# Minibinder mutants against dihydrofolate reductase

The target is bacterial dihydrofolate reductase.

Target sequence: MISLIVAASTNNVIGARGGLPWKLSSDLKRFKALTMGKPVVMGRLTFESIGRALPGRQNIVITRQAGFVAQGCEVAASLDEALRLAGNADEIMIIGGGEIYRQCLPMADRVYLTRVHTDIDGDTWFPELPEDEWRETWVEHHRADEANVCDYSFFELERVRS

Starting minibinder, the first parent: MKKKLSPKAREMAEKGKERLAEIFGEPDPELDELVEDLVDAIENDDYSGFINRARAMLDLVPEEDEDKIIDFIYDFYEEVKREIKKARR

Predicted structure:
């Protein structure tokens, strides 16, 4: 099973240089809980943004940069190679960024989406999830509080198969 | 390779490291490195960078300390933003 995990604004922004940070303590905890013990697949820029391998998970970095080394990670030149490195895992977690999401979405089975209820002027977007291809299987709505500066919703979506 | 921090950002990074040492009772070189990275992301208004570094910091602490590190991260974010803004006036 290939799953995407992402936090996106109302207008589908997932990255913005100069954008407003979302203080969502609950999303940080959710990310750890959903990914722990699973293979995580990311692009080079996402790895550099984290700055280290995430403990307790098989870390796979996709890049075509020759000689790239990421301590504690496996490096793949393509999505297909990354999926082979993940092997027979029950669930493979795609954690970004935007280009990796776009490449993986056609083969993804599930999306863990945190919807942040604000519009952001950003430079990186999550792809549209067509309503006839994706079904919400679970949703939890939350209001802003001291630990979360915006209203937010946790969604689980699964691809509709026939 | 480490990014260059502005003088104010370097000052804030050192304050952050000291505060973490007080919270957890001793210095932690892995957390200290992430504090510098966190300040770099904040100085550059890089939200994705900030969140990804926050995720890494959360993973370095046991479950019982998760709220402590999360509180530090967001309190520190506001302080760094404020101090960087003042220095640029």
């Amino acid at each position: 099973m290939i799953s995407l995990i992402v936090a996106a604004s109302t207008n589908n922004v997932i990255g913005a240089r100069g954008g407003l940070p979302w203080k969502l303590s609950s999303d940080l905890k959710r990310f750890k809980a959903l990914t722990m013990g699973k293979p995580v697949v990311m692009g080079r820029l996402t790895f550099e943004s984290i700055g280290r391998a995430l403990p307790g998970r098989q870390n796979i970095v996709i890049t075509r940069q020759a000689g790239f080394v990421a301590q504690g990670c496996e490096v793949a030149a393509s999505l297909d190679e990354a999926l082979r490195l993940a092997g027979n895992a029950d669930e493979i977690m795609i954690i970004g960024g935007g280009e990796i999401y776009r490449q993986c979405l056609p083969m993804a089975d599930r999306v863990y989406l945190t919807r942040v209820h604000t519009d952001i002027d950003g430079d990186t977007w999550f792809p549209e999830l067509p309503e006839d291809e994706w079904r919400e299987t679970w949703v939890e709505h939350h209001r802003a509080d001291e630990a979360n500066v915006c209203d937010y919703s946790f969604f689980e979506l699964e691809r509709v198969r026939s | 390779m480490k990014k260059k921090l502005s003088p104010k950002a370097r000052e804030m990074a050192e304050k952050g490291k000291e505060r973490l040492a007080e919270i957890f009772g001793e210095p932690d070189p892995e957390l200290d490195e992430l504090v510098e990275d966190l300040v770099d992301a904040i100085e550059n208004d890089d939200y994705s960078g900030f969140i990804n570094r926050a995720r890494a910091m959360l993973d370095l602490v046991p479950e019982e300390d998760e709220d402590k590190i999360i509180d530090f991260i967001y309190d520190f974010y506001e302080e760094v933003k404020r101090e960087i803004k003042k220095a640029r006036r």

Every structure and every outcome described here is computed, not measured, so all that is said about binding rests on prediction.

## Arg55→Phe

This mutant makes one swap, Arg55→Phe in binder helix 3, and predicted binding is weaker. In the parent, Arg55 lies against the target's Phe31. With Phe there, the model no longer settles on a placement for the binder, so the new side chain's contacts can't be read. Phe is flat, greasy and uncharged; a likely reason is that this spot, with the target's Asp27 nearby, favors a long, positively charged chain. The parent stays.

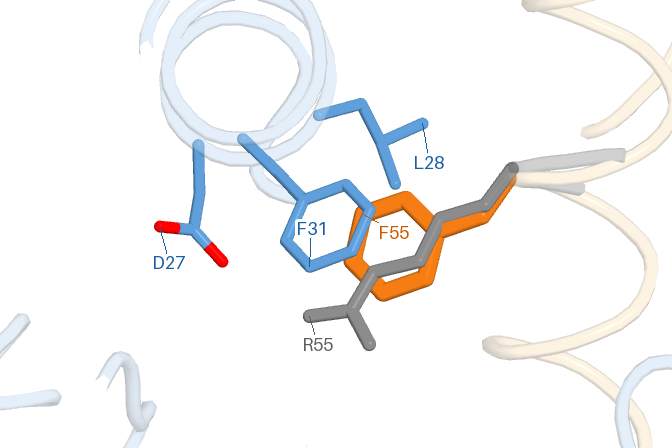
Arg55→Phe, old side chain gray, new one orange and target residues blue, with Asp27, Leu28 and Phe31 drawn. Only one of the repeated predictions is pictured each time, with dashes for its possible hydrogen bonds; the description keeps to bonds found in a majority of the models.

## Arg53→Tyr, Arg55→Phe, Asp59→Leu

Three swaps in helix 3 are combined here: Arg53→Tyr, Arg55→Phe and Asp59→Leu. Predicted binding is weaker than the parent's, and again no dependable placement emerges. The parent's Arg53 hydrogen-bonds to the backbone of the target's Ser49, while Asp59 sits on Pro55 and forms a salt bridge with Arg57. The swaps remove three charged side chains, which probably hurts at a partly charged surface, but the trio can't say which loss matters most. The parent stays.

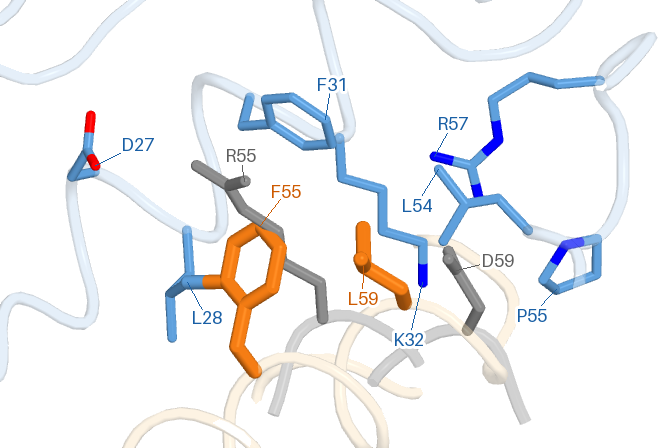
Asp59→Leu and Arg55→Phe, with target residues including Phe31, Pro55 and Arg57.

## Asp59→Gln

The only swap is Asp59→Gln, and predicted binding is weaker. Asp59 pairs with the target's Arg57 and rests on Pro55; with Gln, the predicted placement is lost, and its contacts with it. Gln is polar but longer than Asp, and the extra length may be what fits badly beside Pro55. The parent stays.

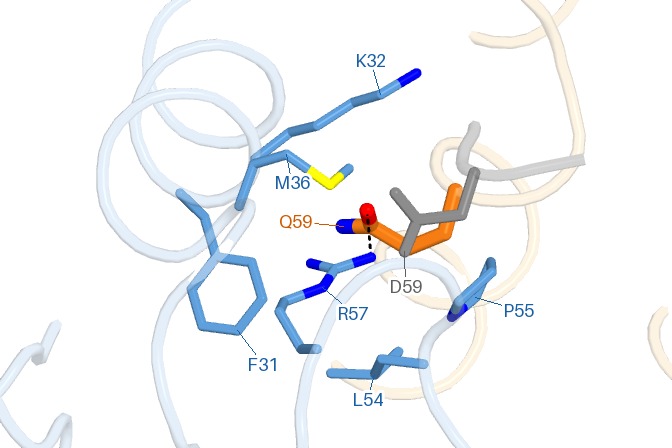
Asp59→Gln, with target residues including Leu54, Pro55 and Arg57.

## Asp59→Ser

The same position now takes Ser, and predicted binding is much stronger. Ser59 still rests on the target's Pro55, and a hydrogen bond to Arg57 replaces the salt bridge. Nearby, the binder's Leu60 shifts its packing from Arg52 to Pro55. Ser is small and polar, so it probably fits the tight spot while still satisfying Arg57. The size of the gain is more than these modest contact changes explain. This mutant becomes the parent.

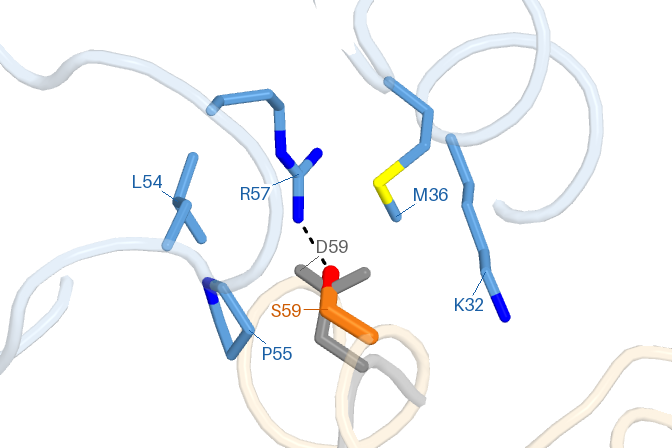
Asp59→Ser, with target residues including Leu54, Pro55 and Arg57.

## Gly49→Met

Gly49, near the start of helix 3, becomes Met, and predicted binding is stronger. Gly has no side chain and hardly meets the target's Ser49; Met49 lies against it. The likely benefit is simple: a flexible, hydrophobic side chain covers surface that Gly leaves open. This mutant is the new parent.

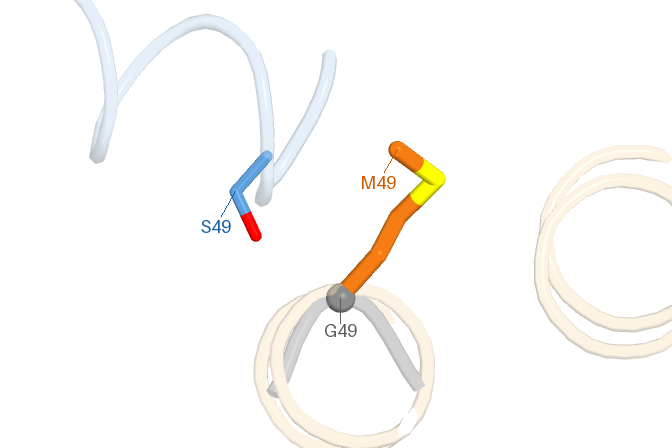
Gly49→Met, with the target's Ser49.

## Glu33→Asp

In helix 2, Glu33 becomes Asp, and predicted binding is essentially unchanged. Glu33 forms a salt bridge with the target's Arg52; the shorter Asp33 keeps the charge but makes only marginal contact. The salt bridge seems to contribute little, perhaps because the binder's Asp37 also pairs with Arg52. The parent stays.

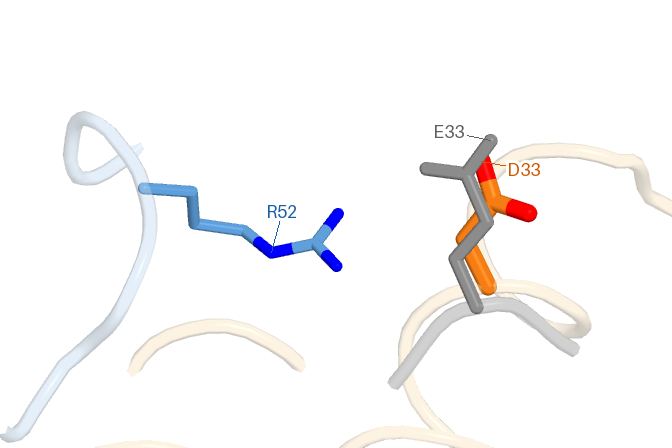
Glu33→Asp, with the target's Arg52.

## Leu34→Val

Next to it in helix 2, Leu34 becomes Val, and predicted binding doesn't move. The smaller Val34 still packs against the target's Arg52. Around it, the binder's Glu30 gains a salt bridge with Arg52 while Asp37 loses one. One acid stands in for another, which may be why the swap is neutral. The parent stays.

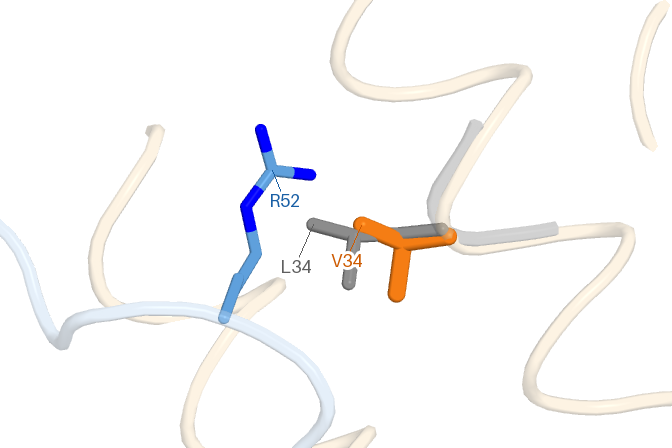
Leu34→Val, with the target's Arg52.

## Glu33→Asp, Tyr47→Ser, Arg53→Tyr

This mutant joins Glu33→Asp to two helix 3 swaps, Tyr47→Ser and Arg53→Tyr, and predicted binding is weaker. Tyr47 packs on the target's Gly19, Leu20 and Pro21 and hydrogen-bonds to the backbone of Trp22. Ser47 keeps only Leu20 and bonds to the backbone of Ala16 instead. Tyr53 still packs on Ile50 but loses Arg53's hydrogen bond to the Ser49 backbone, and the binder's Ala56 leaves Arg52. Since Glu33→Asp is neutral alone, the harm more likely comes from position 47, position 53 or both; Ser is too small to cover what Tyr covers. The parent stays.

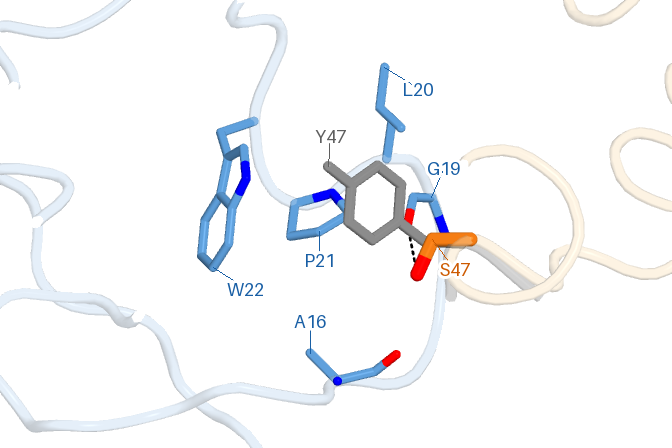
Tyr47→Ser, with target residues including Leu20, Pro21 and Trp22.

## Tyr74→His

In helix 4, Tyr74 becomes His, and predicted binding is about the same. Tyr74 packs on the target's Lys23, Ser25 and Leu28. His74 keeps Lys23, adding a hydrogen bond to it, but gives up the other two. Elsewhere, the binder's Arg55 gains a salt bridge with Asp27. New polar contacts plausibly offset the lost packing. The parent stays.

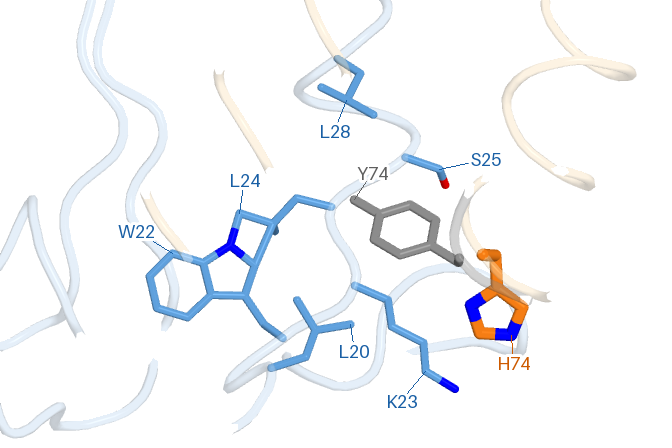
Tyr74→His, with target residues including Lys23, Ser25 and Leu28.

## Glu66→Asp

Glu66, also in helix 4, becomes Asp, and predicted binding holds level. Both side chains form a salt bridge with the target's Lys32. What seems to count is the negative charge, with the acid's length mattering little. The parent stays.

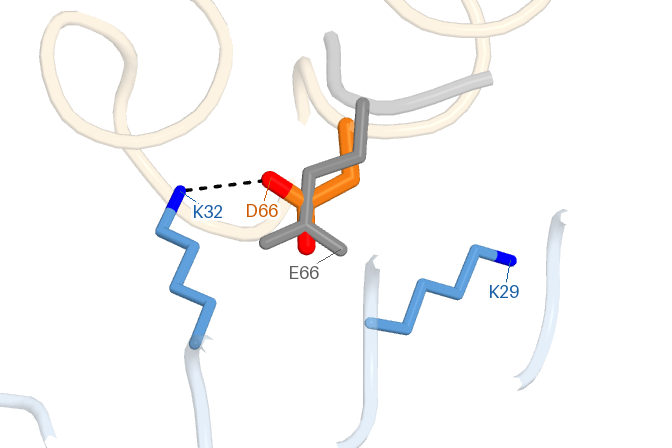
Glu66→Asp, with the target's Lys29 and Lys32.

## Ala54→Met, Asp67→Asn, Tyr74→Ala

One helix 3 swap, Ala54→Met, joins two in helix 4, Asp67→Asn and Tyr74→Ala. Predicted binding is weaker. Met54 keeps the target's Leu28 and adds Trp22, which the binder's Ile51 now also reaches. Asn67 has a hydrogen bond to Lys29 where Asp67 had a salt bridge. Ala74 keeps Lys23 and touches Trp22, but loses Ser25 and Leu28. Farther off, Asp37 loses its salt bridge with Arg52 and Leu58 its packing on Lys32. Lost charge pairing and a smaller side chain at 74 are plausible causes, though none of the three swaps is isolated. The parent stays.

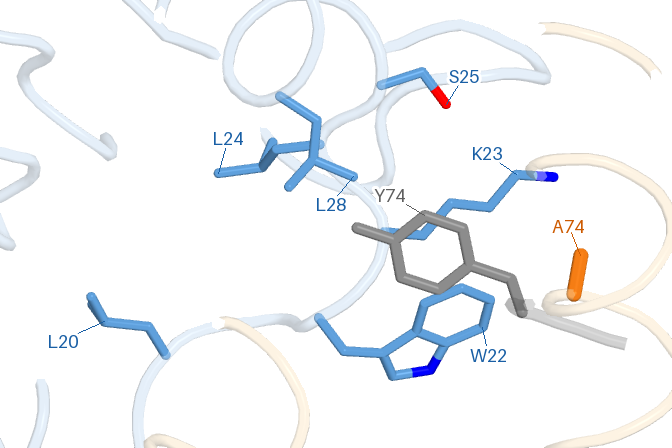
Tyr74→Ala, with target residues including Trp22, Lys23 and Leu28.

## Glu33→Asp, Leu34→Val, Ala56→Val

Two helix 2 swaps, Glu33→Asp and Leu34→Val, are paired with Ala56→Val in helix 3, and predicted binding is stronger. Asp33 again makes little contact with the target's Arg52, and Val34 still packs on it. Val56 keeps Ala56's contact with Arg52 and reaches Pro55 too. The first two swaps are each neutral alone in this same parent, so the larger hydrophobic side chain at 56 is the likeliest source of the gain, though a joint effect isn't excluded. This mutant becomes the parent.

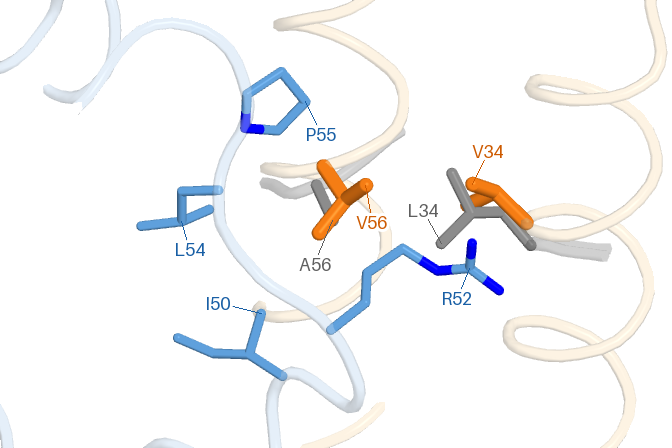
Ala56→Val and Leu34→Val, with target residues including Arg52 and Pro55.

## Ile70→Leu, Phe72→Trp, Arg89→Gln

Ile70→Leu and Phe72→Trp fall in helix 4, and Arg89→Gln at the binder's far end. Predicted binding is stronger. Leu70 keeps Ile70's packing on the target's Ser25 and Lys29 and adds Leu28. Positions 72 and 89 have no steady target contact before or after. The binder's Arg55 also gains Leu28, while Val34 comes away from Arg52. Extra hydrophobic contact at Leu28 may help, but the trio doesn't separate it from the other swaps. This mutant is the new parent.

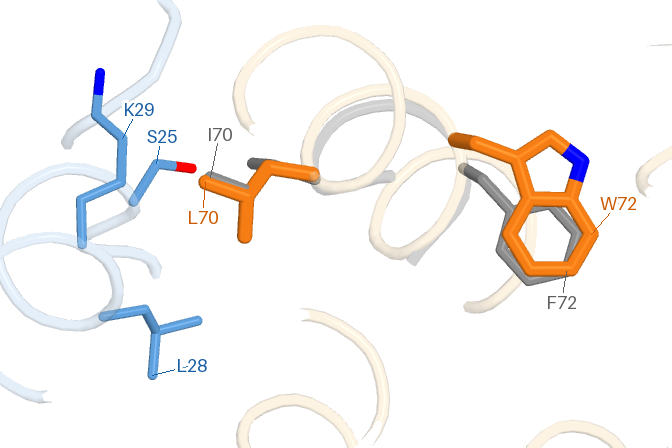
Ile70→Leu and Phe72→Trp, with the target's Ser25, Leu28 and Lys29.

## Val56→Ala, Val61→Trp, Asp67→Glu

This mutant returns position 56 to Ala, puts Trp at loop position 61 and changes Asp67 to Glu. Predicted binding is much weaker. Ala56 keeps the target's Arg52 but loses Pro55. Val61's backbone hydrogen bond to Lys32 disappears with Trp61, while Glu67 preserves the salt bridge with Lys29. Val34 regains Arg52 and Ser48 bonds to the Ala16 backbone, but Tyr47 leaves Leu20. Trp's bulk may disturb the loop, though the loss can't be assigned to one swap. The parent stays.

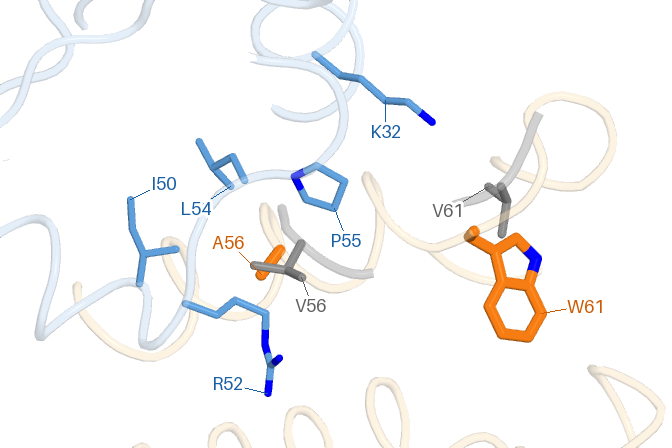
Val56→Ala and Val61→Trp, with target residues including Lys32, Arg52 and Pro55.

## Ala54→Pro, Arg55→His, Tyr74→Phe

Ala54→Pro and Arg55→His sit side by side in helix 3, with Tyr74→Phe in helix 4, and predicted binding is much weaker. Locally, little is lost: Pro54 packs on the target's Leu28, His55 keeps Leu28 and Phe31, and Phe74 keeps Lys23 and Leu28. The damage shows at Tyr47, which loses Leu20, Pro21 and its hydrogen bond to the Trp22 backbone, while Ile51 picks up Leu20. Pro fits poorly inside a helix, so it may have shifted helix 3, but the swaps aren't separated. The parent stays.

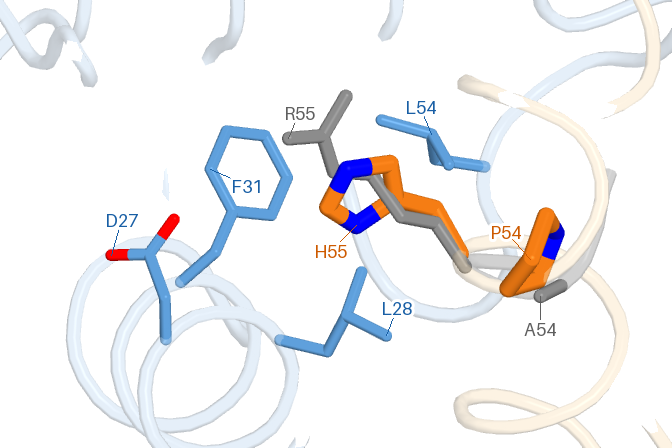
Arg55→His and Ala54→Pro, with target residues including Asp27, Leu28 and Phe31.

## Asp33→Asn

Asp33 in helix 2 becomes Asn, and predicted binding stays about where it was. Either side chain only grazes the target's Arg52. Removing the negative charge costs nothing visible, probably because it was doing little there. The parent stays.

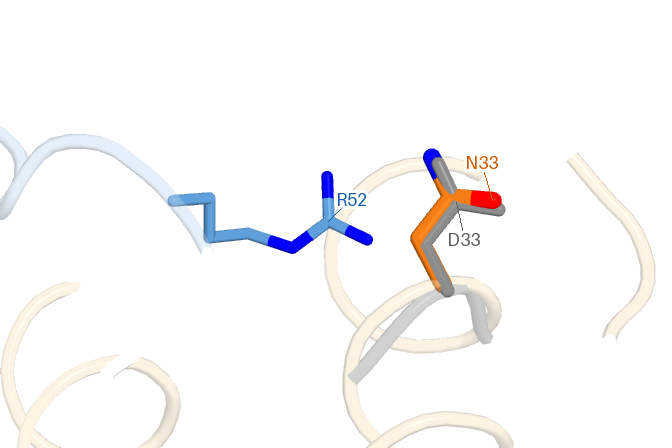
Asp33→Asn, with the target's Arg52.

## Leu70→Lys

Leu70 in helix 4 becomes Lys, and predicted binding is weaker. Lys70 still touches the target's Ser25 and Lys29 but loses Leu28. Asp71 gains a hydrogen bond to Ser25, Asp67 packs on Lys29 and Ala54 meets Leu28; against that, Met49 leaves Ser49, Arg55 leaves Leu28 and Leu58 leaves Lys32. A positive charge beside Lys29, in place of a hydrophobic side chain, is a likely cause. The parent stays.

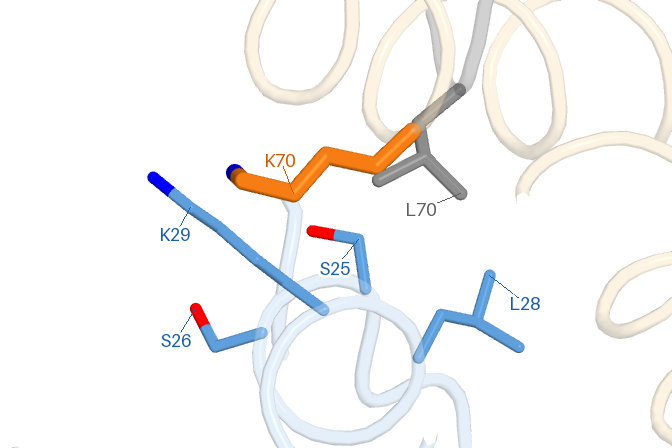
Leu70→Lys, with target residues including Ser25, Leu28 and Lys29.

## The best design

The best design is the Ile70→Leu, Phe72→Trp, Arg89→Gln mutant, which also carries Glu33→Asp, Leu34→Val, Gly49→Met, Ala56→Val and Asp59→Ser. Its predicted binding is much stronger than the starting binder's, and its modelled interface is confident.

Final binder sequence: MKKKLSPKAREMAEKGKERLAEIFGEPDPELDDVVEDLVDAIENDDYSMFINRARVMLSLVPEEDEDKILDWIYDFYEEVKREIKKARQ

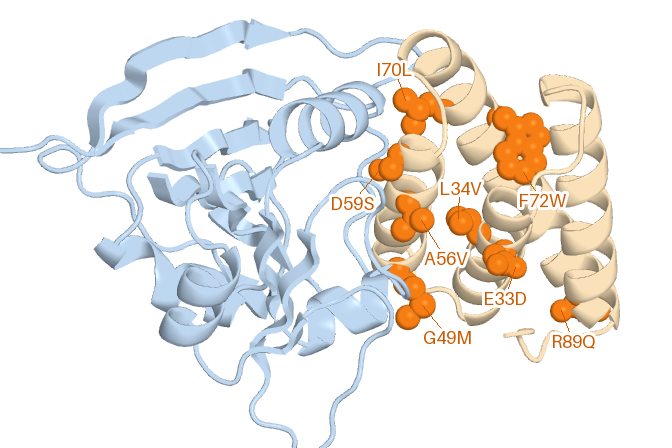
The whole final complex, target pale blue and binder pale orange, with side chains that differ from the start shown as orange spheres.

## What this target wants from a binder

The predictions favor a binder whose helices 3 and 4 carry most of the interface. Position 59, beside the target's Pro55 and Arg57, gives the clearest lesson: small, polar Ser does far better than Asp, and Gln fails. Position 49 wants a side chain, with Met better than Gly. At 56, Val looks better than Ala, though that rests on combined swaps.

Position 70 wants a hydrophobic side chain against Leu28 and Lys29. Lys is a poor choice there; Leu's edge over Ile is unproven. Arg55 is best kept, since Phe fails alone and His appears only in a losing trio. Tyr47, reaching Leu20, Pro21 and Trp22, also looks worth keeping, though its replacement was never tested alone.

Acids suit the target's lysines: Asp or Glu serves equally at 66 facing Lys32, and Asp67 pairs with Lys29. Position 33 is permissive, as is 34 for Leu or Val, and 74 accepts His. Best avoided, with less certainty because each came in a losing combination, are Pro at 54 within helix 3 and Trp at 61, where the backbone bonds to Lys32.